Mutational analysis of a nanobody against an IS110-like transposase domain

The target was an IS110-like transposase N-terminal domain-containing protein from ecological metagenomes, and the sequence used may represent a single domain. The site lay in its C-terminal half, across a β-strand and the neighbouring helices and loops.

Target sequence: MYYIGIDVSKKDLSVFDGKKDLKFINKEGLKSFKKYLKKKVNFSDLVITFEPTGVYSLYLKEFCAKNSIKAYIVNPKKSHNFTRALGKRSKTDKIDARILYQFHKLIDLKVSSSR

Starting nanobody: QVQLQESGGGLVQAGGSLRLSCAASGGISNLKGMAWFRQAPGKAREFAAGINVDSGRTDYEDSVKGRFTISRDNAKNTMYLQMNSLKPEDTAVYYCAALLVEPEPGTYIGYIDVYWGKGTQVTVSS

Predicted structure:
């Protein structure tokens, strides 16, 4: 199993592949990202973990679905009172690509391929 | 709702030891992993140690290997971090994280719910 964490922003996919930090342009850079992935691994052995960032993470979700790449989406906390009690959303609360990689590596879930 | 209660932080001299605890309660039937992350002032939150709930497999950041030991008491749903040979560089807020996996049968898309504790301060004086 090959684990990748991706921090999604409007402009970029910030990728951690277990060894290197890489960046690809969101949406337009997915073709280059696909080429990079094909050189690294069979997609049947690949798992990608990312956090939703509104509409900007939909391109990556579609990319994974279209290419039959297993993915785990970090579900945001749904506590209304927790969000209001904290009074903010900040970049320091965002889960970066290295943390997303570690989460999936730690839980080591296998996801069946639909191919 | 998942609740995480951290304890065991404090002030300690370099070379000393601390043991952190994180008790998990609430809707934890899908709990698959627990971890400690730490955040030093002005730095990003970073992984320190983690444990897989099902297998007991552990993982450590290189800077803490050999000094920190993570363990879990299954009966109490409590994770521990034994921190030995502490250094001033270990000074940080230590956050407990719990990872729950939502079932999604018949697909290759899954969801990870991540719950964070409020953190406990560890201060290592030189």
């Amino acid at each position: 199993m090959y684990y990748i964490g991706i921090d999604v922003s409007k402009k970029d996919l910030s990728v951690f592949d277990g060894k290197k930090d890489l960046k690809f342009i969101n949406k337009e850079g997915l073709k280059s990202f696909k080429k990079y992935l094909k050189k690294k691994v069979n997609f049947s052995d690949l798992v990608i973990t990312f956090e939703p960032t509104g509409v900007y993470s939909l391109y990556l979700k579609e990319f994974c679905a279209k290419n039959s790449i297993k993915a785990y989406i970090v579900n945001p906390k749904k506590s209304h009172n927790f969000t209001r009690a904290l009074g903010k959303r900040s970049k320091t609360d965002k889960i970066d690509a290295r943390i997303l990689y570690q989460f999936h590596k730690l839980i080591d879930l296998k996801v069946s391929s639909s191919r | 709702q998942v609740q995480l209660q951290e304890s065991g932080g404090g002030l300690v001299q370099a070379g000393g030891s601390l043991r952190l605890s994180c008790a998990a309660s609430g809707g934890i039937s899908n709990l698959k992993g627990m971890a400690w992350f730490r955040q030093a002032p002005g730095k990003a939150r970073e992984f320190a140690a983690g444990i897989n709930v099902d297998s007991g497999r552990t993982d450590y950041e290189d800077s803490v290997k050999g000094r920190f030991t993570i363990s879990r008491d299954n009966a109490k749903n409590t994770m521990y971090l034994q921190m030995n040979s502490l250094k001033p560089e270990d000074t940080a807020v230590y956050y407990c994280a719990a990872l729950l996996v939502e079932p999604e049968p018949g697909t290759y898309i899954g969801y990870i719910d991540v719950y964070w504790g409020k953190g406990t301060q560890v201060t290592v004086s030189s």

Residues were numbered sequentially along each chain, without an antibody numbering scheme. All structures and binding effects came from computation rather than measurement.

In the starting model, the binder's CDR3 loop paired through backbone hydrogen bonds with the target's strand from Ala71 to Asn75, while CDR1, CDR2 and the framework approached target residues 99 to 107. Each variant was made from, and compared with, the best design so far, termed the incumbent. All mutations were in the binder.

Methionine in place of Tyr111, in CDR3, was predicted to be neutral for binding. Both side chains lay against the target's Ile73, and methionine also reached Asn75, suggesting that an aromatic ring was dispensable here. The starting design remained the incumbent.

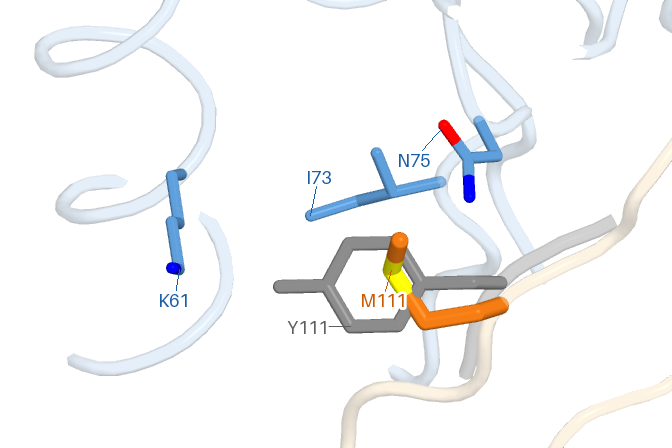
Methionine in place of Tyr111 near the target's Lys61, Ile73 and Asn75, with the old side chain gray, the new one orange and target residues blue. These views use one predicted model apiece and draw its polar contacts as dashes; the text follows the consensus of the predictions, so the two can differ.

With proline in place of Tyr108, also in CDR3, the modelled variant bound better than the incumbent. Tyrosine had rested on the target's Ser68 and Lys70, whereas proline met Ile69 and kept the backbone hydrogen bond to Ala71. Its ring may have stiffened the loop where strand pairing began. Pro108 was carried forward.

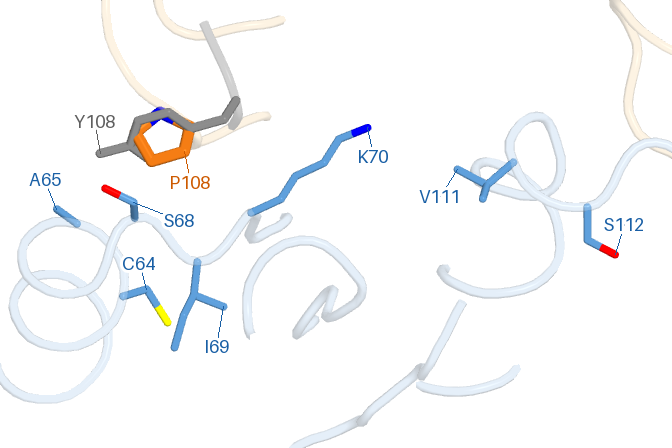
Proline in place of Tyr108, beside the target's Ser68, Ile69 and Lys70.

With serine in place of Gly33 (CDR1), leucine in place of Asn52 (CDR2) and phenylalanine in place of Ala97 (CDR3), computed binding came out stronger. Phe97 gained a hydrophobic contact with the target's Leu106, which Ser33 only grazed, and Leu52 traded a hydrogen bond to the Leu106 backbone for packing on the target's Leu109. The binder also shifted, bringing its Phe47 onto the target's Leu109 and Val111. No mutation could be credited alone, and all three were retained.

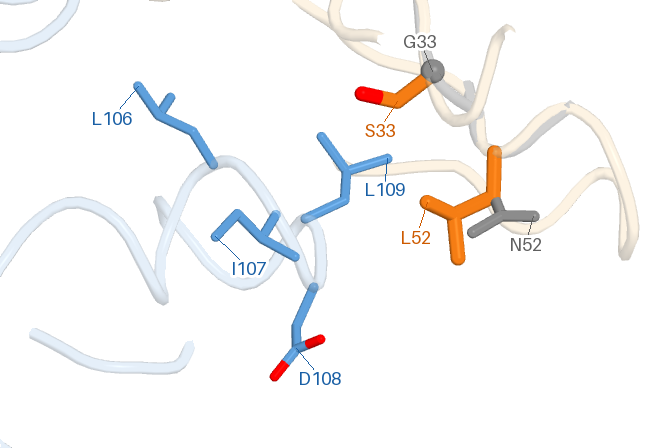
Leucine in place of Asn52 and serine in place of Gly33 near target residues Leu106 to Leu109, with the old binder laid onto the new pose.

Alanine in place of Phe97, valine in place of Ile109 and arginine in place of Tyr111 together appeared to impair predicted binding. Valine still touched the target's Ile73, but alanine gave up Leu106. Tyr111, by now hydrogen-bonded to the target's Lys61, yielded to a positive charge beside that lysine, so repulsion may have contributed. The variant was set aside.

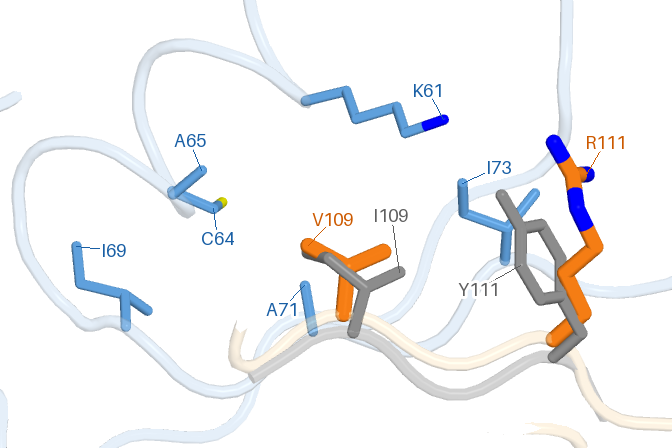
Valine in place of Ile109 and arginine in place of Tyr111, near the target's Lys61 and Ile73.

Applied to the incumbent, methionine in place of Leu52 was predicted to be neutral. It reached the target's Leu106 as well as Leu109, but the binder moved, and its Phe47 lost the target's Leu109 and Val111. Gains and losses seemingly balanced, and leucine stayed.

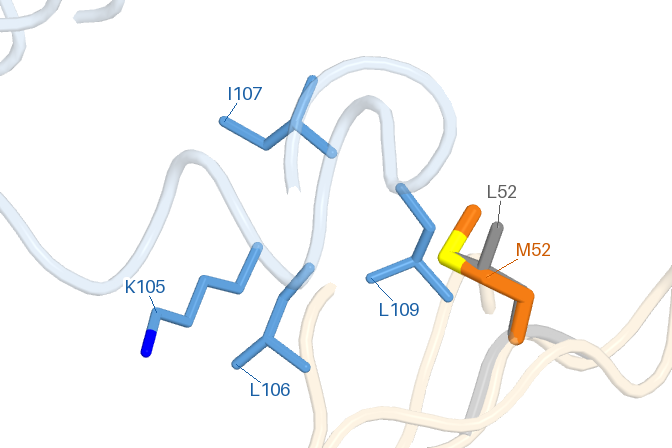
Methionine in place of Leu52 near the target's Leu106 and Leu109, with the old binder laid onto the new pose.

The variant with aspartate in place of Gly50, alanine in place of Leu52 and serine in place of Asp113 was modelled to bind worse. Asp50, in CDR2, made little contact, and alanine no longer reached the target's Leu109. In CDR3, serine forfeited a hydrogen bond to the target's Asn75 and a salt bridge with Lys78. Either loss could have mattered, and the incumbent stood.

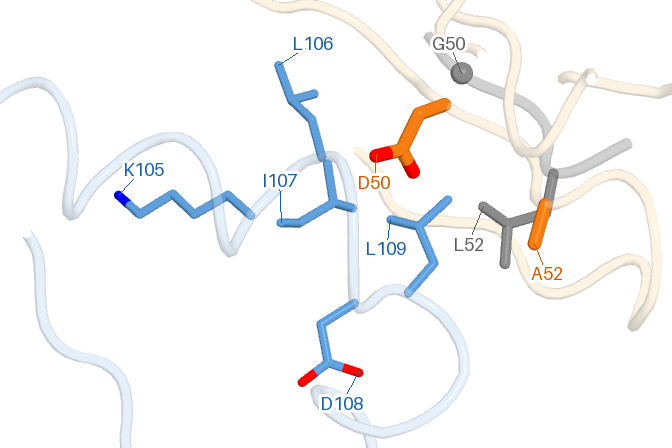
Alanine in place of Leu52 and aspartate in place of Gly50, facing target residues Lys105 to Leu109.

With aspartate in place of Phe97 and histidine in place of Tyr111, predicted binding came out about equal to the incumbent's. Aspartate scarcely met the target's Leu106, and histidine kept Ile73 but lost the bond to Lys61. The binder shifted so that its Ser33 and Ala35 covered Leu106, perhaps compensating for the missing ring. Neither mutation was kept.

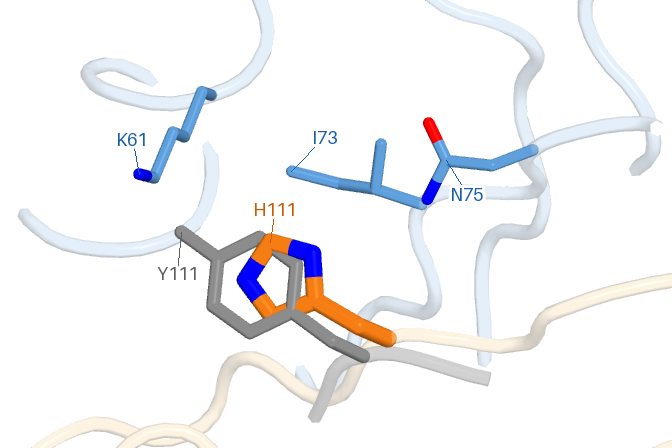
Histidine in place of Tyr111, near the target's Lys61, Ile73 and Asn75.

Leucine in place of Ser33, together with phenylalanine in place of Ile112, appeared to impair modelled binding severely. Leu33 settled on the target's Leu106, and Phe112, in the paired CDR3 strand, kept isoleucine's contacts with the target's Tyr72, Val74 and Ile107 while adding Thr49. However, the pose changed and the binder's Phe47 and Arg57 lost contacts. The extra bulk may have prevented close seating, and the pair was rejected.

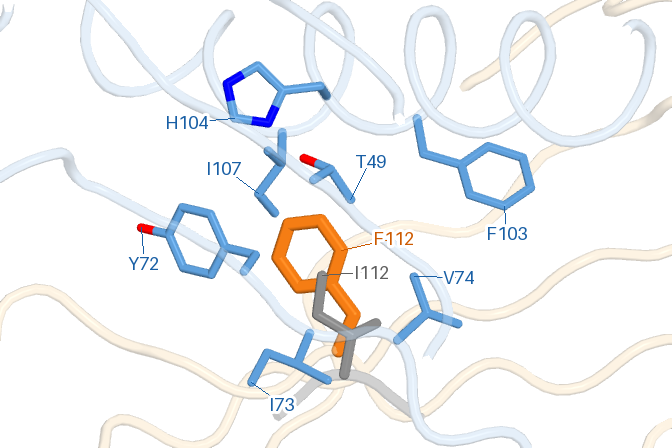
Phenylalanine in place of Ile112, among the target's Thr49, Tyr72, Val74 and Ile107.

Tryptophan in place of Arg57, in CDR2, was predicted to be neutral for binding. It preserved packing and a backbone-directed hydrogen bond at the target's Leu109 but lost the bond to Asp108. The positive charge thus seemed unnecessary, although arginine remained in the incumbent.

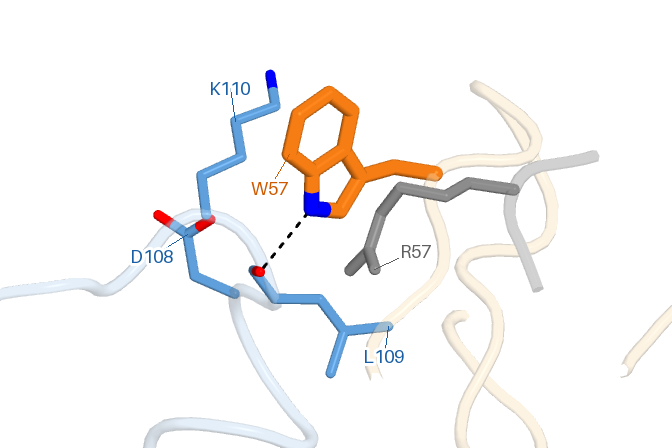
Tryptophan in place of Arg57, beside the target's Asp108, Leu109 and Lys110.

Next to the incumbent, the variant with phenylalanine in place of Pro108 and serine in place of Val114 bound worse in the model. Phenylalanine left the target's Ala65 and Ile69 for a position on Ser68 and Lys70, like the original tyrosine. Serine, further along CDR3, abandoned valine's contact with the target's Phe82. Both plausibly cost hydrophobic packing, and neither was adopted.

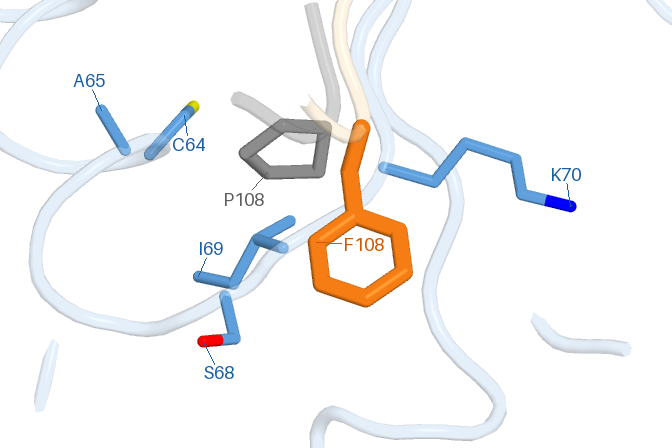
Phenylalanine in place of Pro108, near the target's Ala65, Ser68, Ile69 and Lys70.

With phenylalanine in place of both Asp59 and Ile109, computed binding came out about level. Phe109 extended beyond the target's Ile73 to Lys61, Cys64, Ala65 and Ala71. Phe59, in CDR2, met the target's Lys105 in a shifted pose, but surrendered aspartate's hydrogen bonds to Val111 and Ser112. The effects may have cancelled, and the incumbent was unchanged.

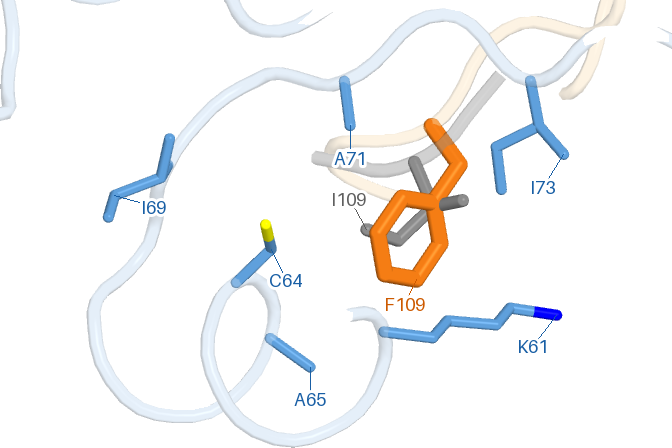
Phenylalanine in place of Ile109, against the target's Lys61, Cys64, Ala65, Ala71 and Ile73.

Glutamate in place of Asp59, aspartate in place of Tyr111 and leucine in place of Ile112 appeared to weaken predicted binding greatly. The binder moved, Glu59 found no stable partner and Asp111 hardly reached the target's Ile73. Leu112 kept the strand pairing and the target's Tyr72 but lost Val74 and Ile107, suggesting that shape mattered as well as hydrophobicity. All three were discarded.

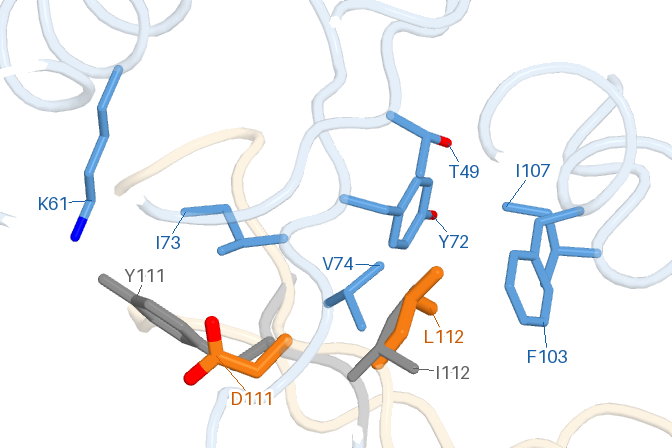
Leucine in place of Ile112 and aspartate in place of Tyr111, near target residues Tyr72 to Val74 and Ile107.

Leucine in place of Ile51, with tryptophan in place of Val114, was predicted to be beneficial. Position 51, in CDR2, only brushed the target's Leu109 before and after. Valine had touched the target's Phe82, whereas tryptophan spread over Val74, Lys78, Ser79, Phe82 and Phe103 and hydrogen-bonded to Lys78 and Asn81. Filling this largely hydrophobic patch was the likelier explanation, though it was not tested separately. This variant became the incumbent.

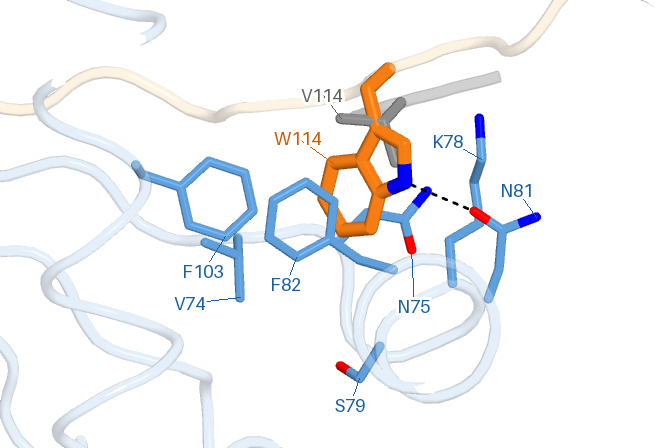
Tryptophan in place of Val114, among the target's Val74, Lys78, Ser79, Asn81, Phe82 and Phe103.

The variant with valine in place of Pro108 and leucine in place of Tyr115 was modelled to bind worse than the new incumbent. Valine kept the bond to the target's Ala71 but exchanged Ala65 for Lys70, while position 115, in CDR3, lost only a marginal contact with the target's Lys78. The result was consistent with a preference for proline, and neither mutation was retained.

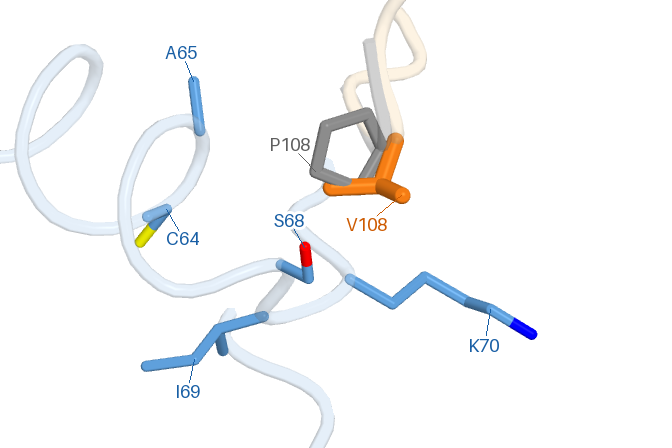
Valine in place of Pro108, near the target's Ala65, Ser68, Ile69 and Lys70.

With methionine in place of Asp113, predicted binding came out weaker. The uncharged side chain lost both the salt bridge to the target's Lys78 and the hydrogen bond to Asn75. As the only mutation, it pointed directly to the value of a polar, probably acidic, residue here. Aspartate was kept.

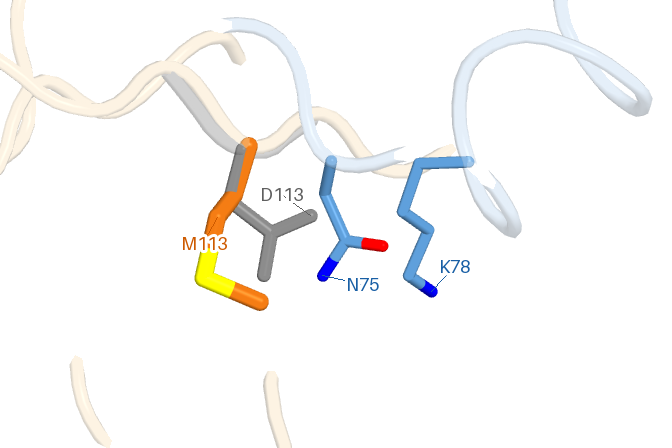
Methionine in place of Asp113, beside the target's Asn75 and Lys78.

Aspartate in place of Trp114 appeared to impair computed binding. It stayed in contact with the target's Lys78 but left Val74, Phe82 and Phe103, and the binder's Asp113 lost its salt bridge. A short, charged side chain seemed ill suited to this aromatic surface, and the incumbent stood.

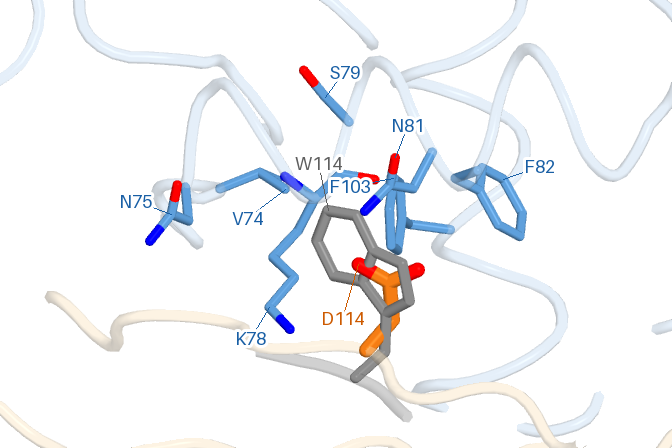
Aspartate in place of Trp114, near the target's Lys78, Phe82 and Phe103.

Asparagine in place of Leu52, with methionine in place of Trp114, was predicted to benefit binding. The restored asparagine exchanged packing on the target's Asp108 and Leu109 for a hydrogen bond to the Ile107 backbone. Methionine still covered the target's Lys78, Ser79, Phe82 and Phe103, and the binder's framework gained contacts, Phe37 with the target's Phe82 and Leu86, and Ala44 with Leu86. A slimmer, flexible side chain may have let the framework approach, but the two effects were not separated. Both mutations were carried forward.

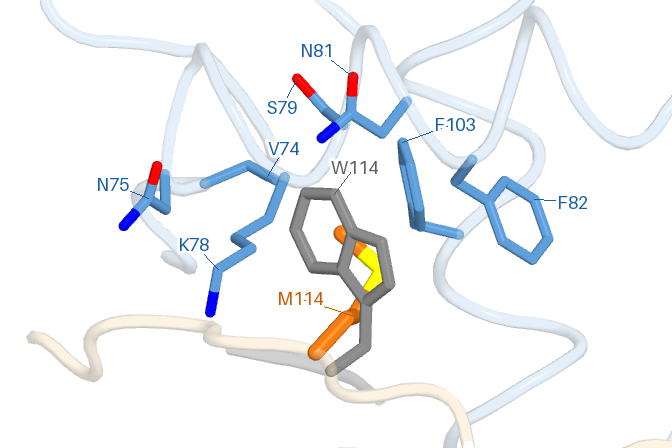
Methionine in place of Trp114, near the target's Lys78, Ser79, Phe82 and Phe103.

With arginine in place of Pro105, in CDR3, the modelled variant bound about as well as the incumbent. Neither residue made a lasting contact with the target, which probably explained the indifference. Proline stayed.

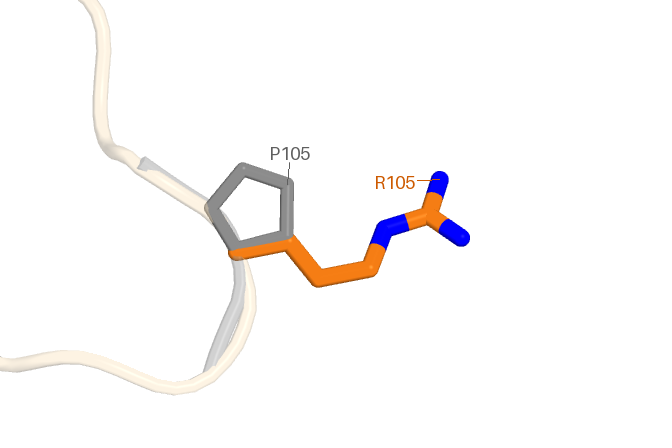
Arginine in place of Pro105, with no target residue close enough to be drawn.

The best design overall therefore differed from the start by Ser33, Leu51, Phe97, Pro108 and Met114, with position 52 back at asparagine. It was predicted to bind far better than the starting nanobody, and its interface was modelled with confidence.

Final sequence: QVQLQESGGGLVQAGGSLRLSCAASGGISNLKSMAWFRQAPGKAREFAAGLNVDSGRTDYEDSVKGRFTISRDNAKNTMYLQMNSLKPEDTAVYYCFALLVEPEPGTPIGYIDMYWGKGTQVTVSS

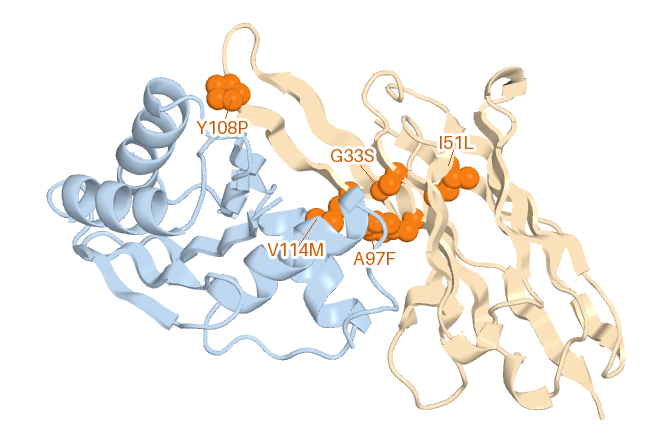
The whole final complex, with the target pale blue, the binder pale orange and the side chains that differ from the start as orange spheres.

Taken together, the predictions favored a CDR3 paired with the target's strand from Ala71 to Asn75 and anchored by well-fitted side chains. These were proline at binder position 108, beside the target's Ala65 and Ile69; isoleucine at 112, on the target's Tyr72, Val74 and Ile107; aspartate at 113, opposite the target's Lys78; and a large hydrophobic residue at 114, methionine or tryptophan, over the target's Phe82 and Phe103. Binder positions 52, 57, 97, 105 and 111 tolerated more variety.

The predictions argued against removing the acid at binder position 113 or introducing one at 114. Less certainly, because other mutations accompanied them, they also disfavored replacing Pro108, placing a charged residue at 111, and substituting either phenylalanine or leucine for Ile112.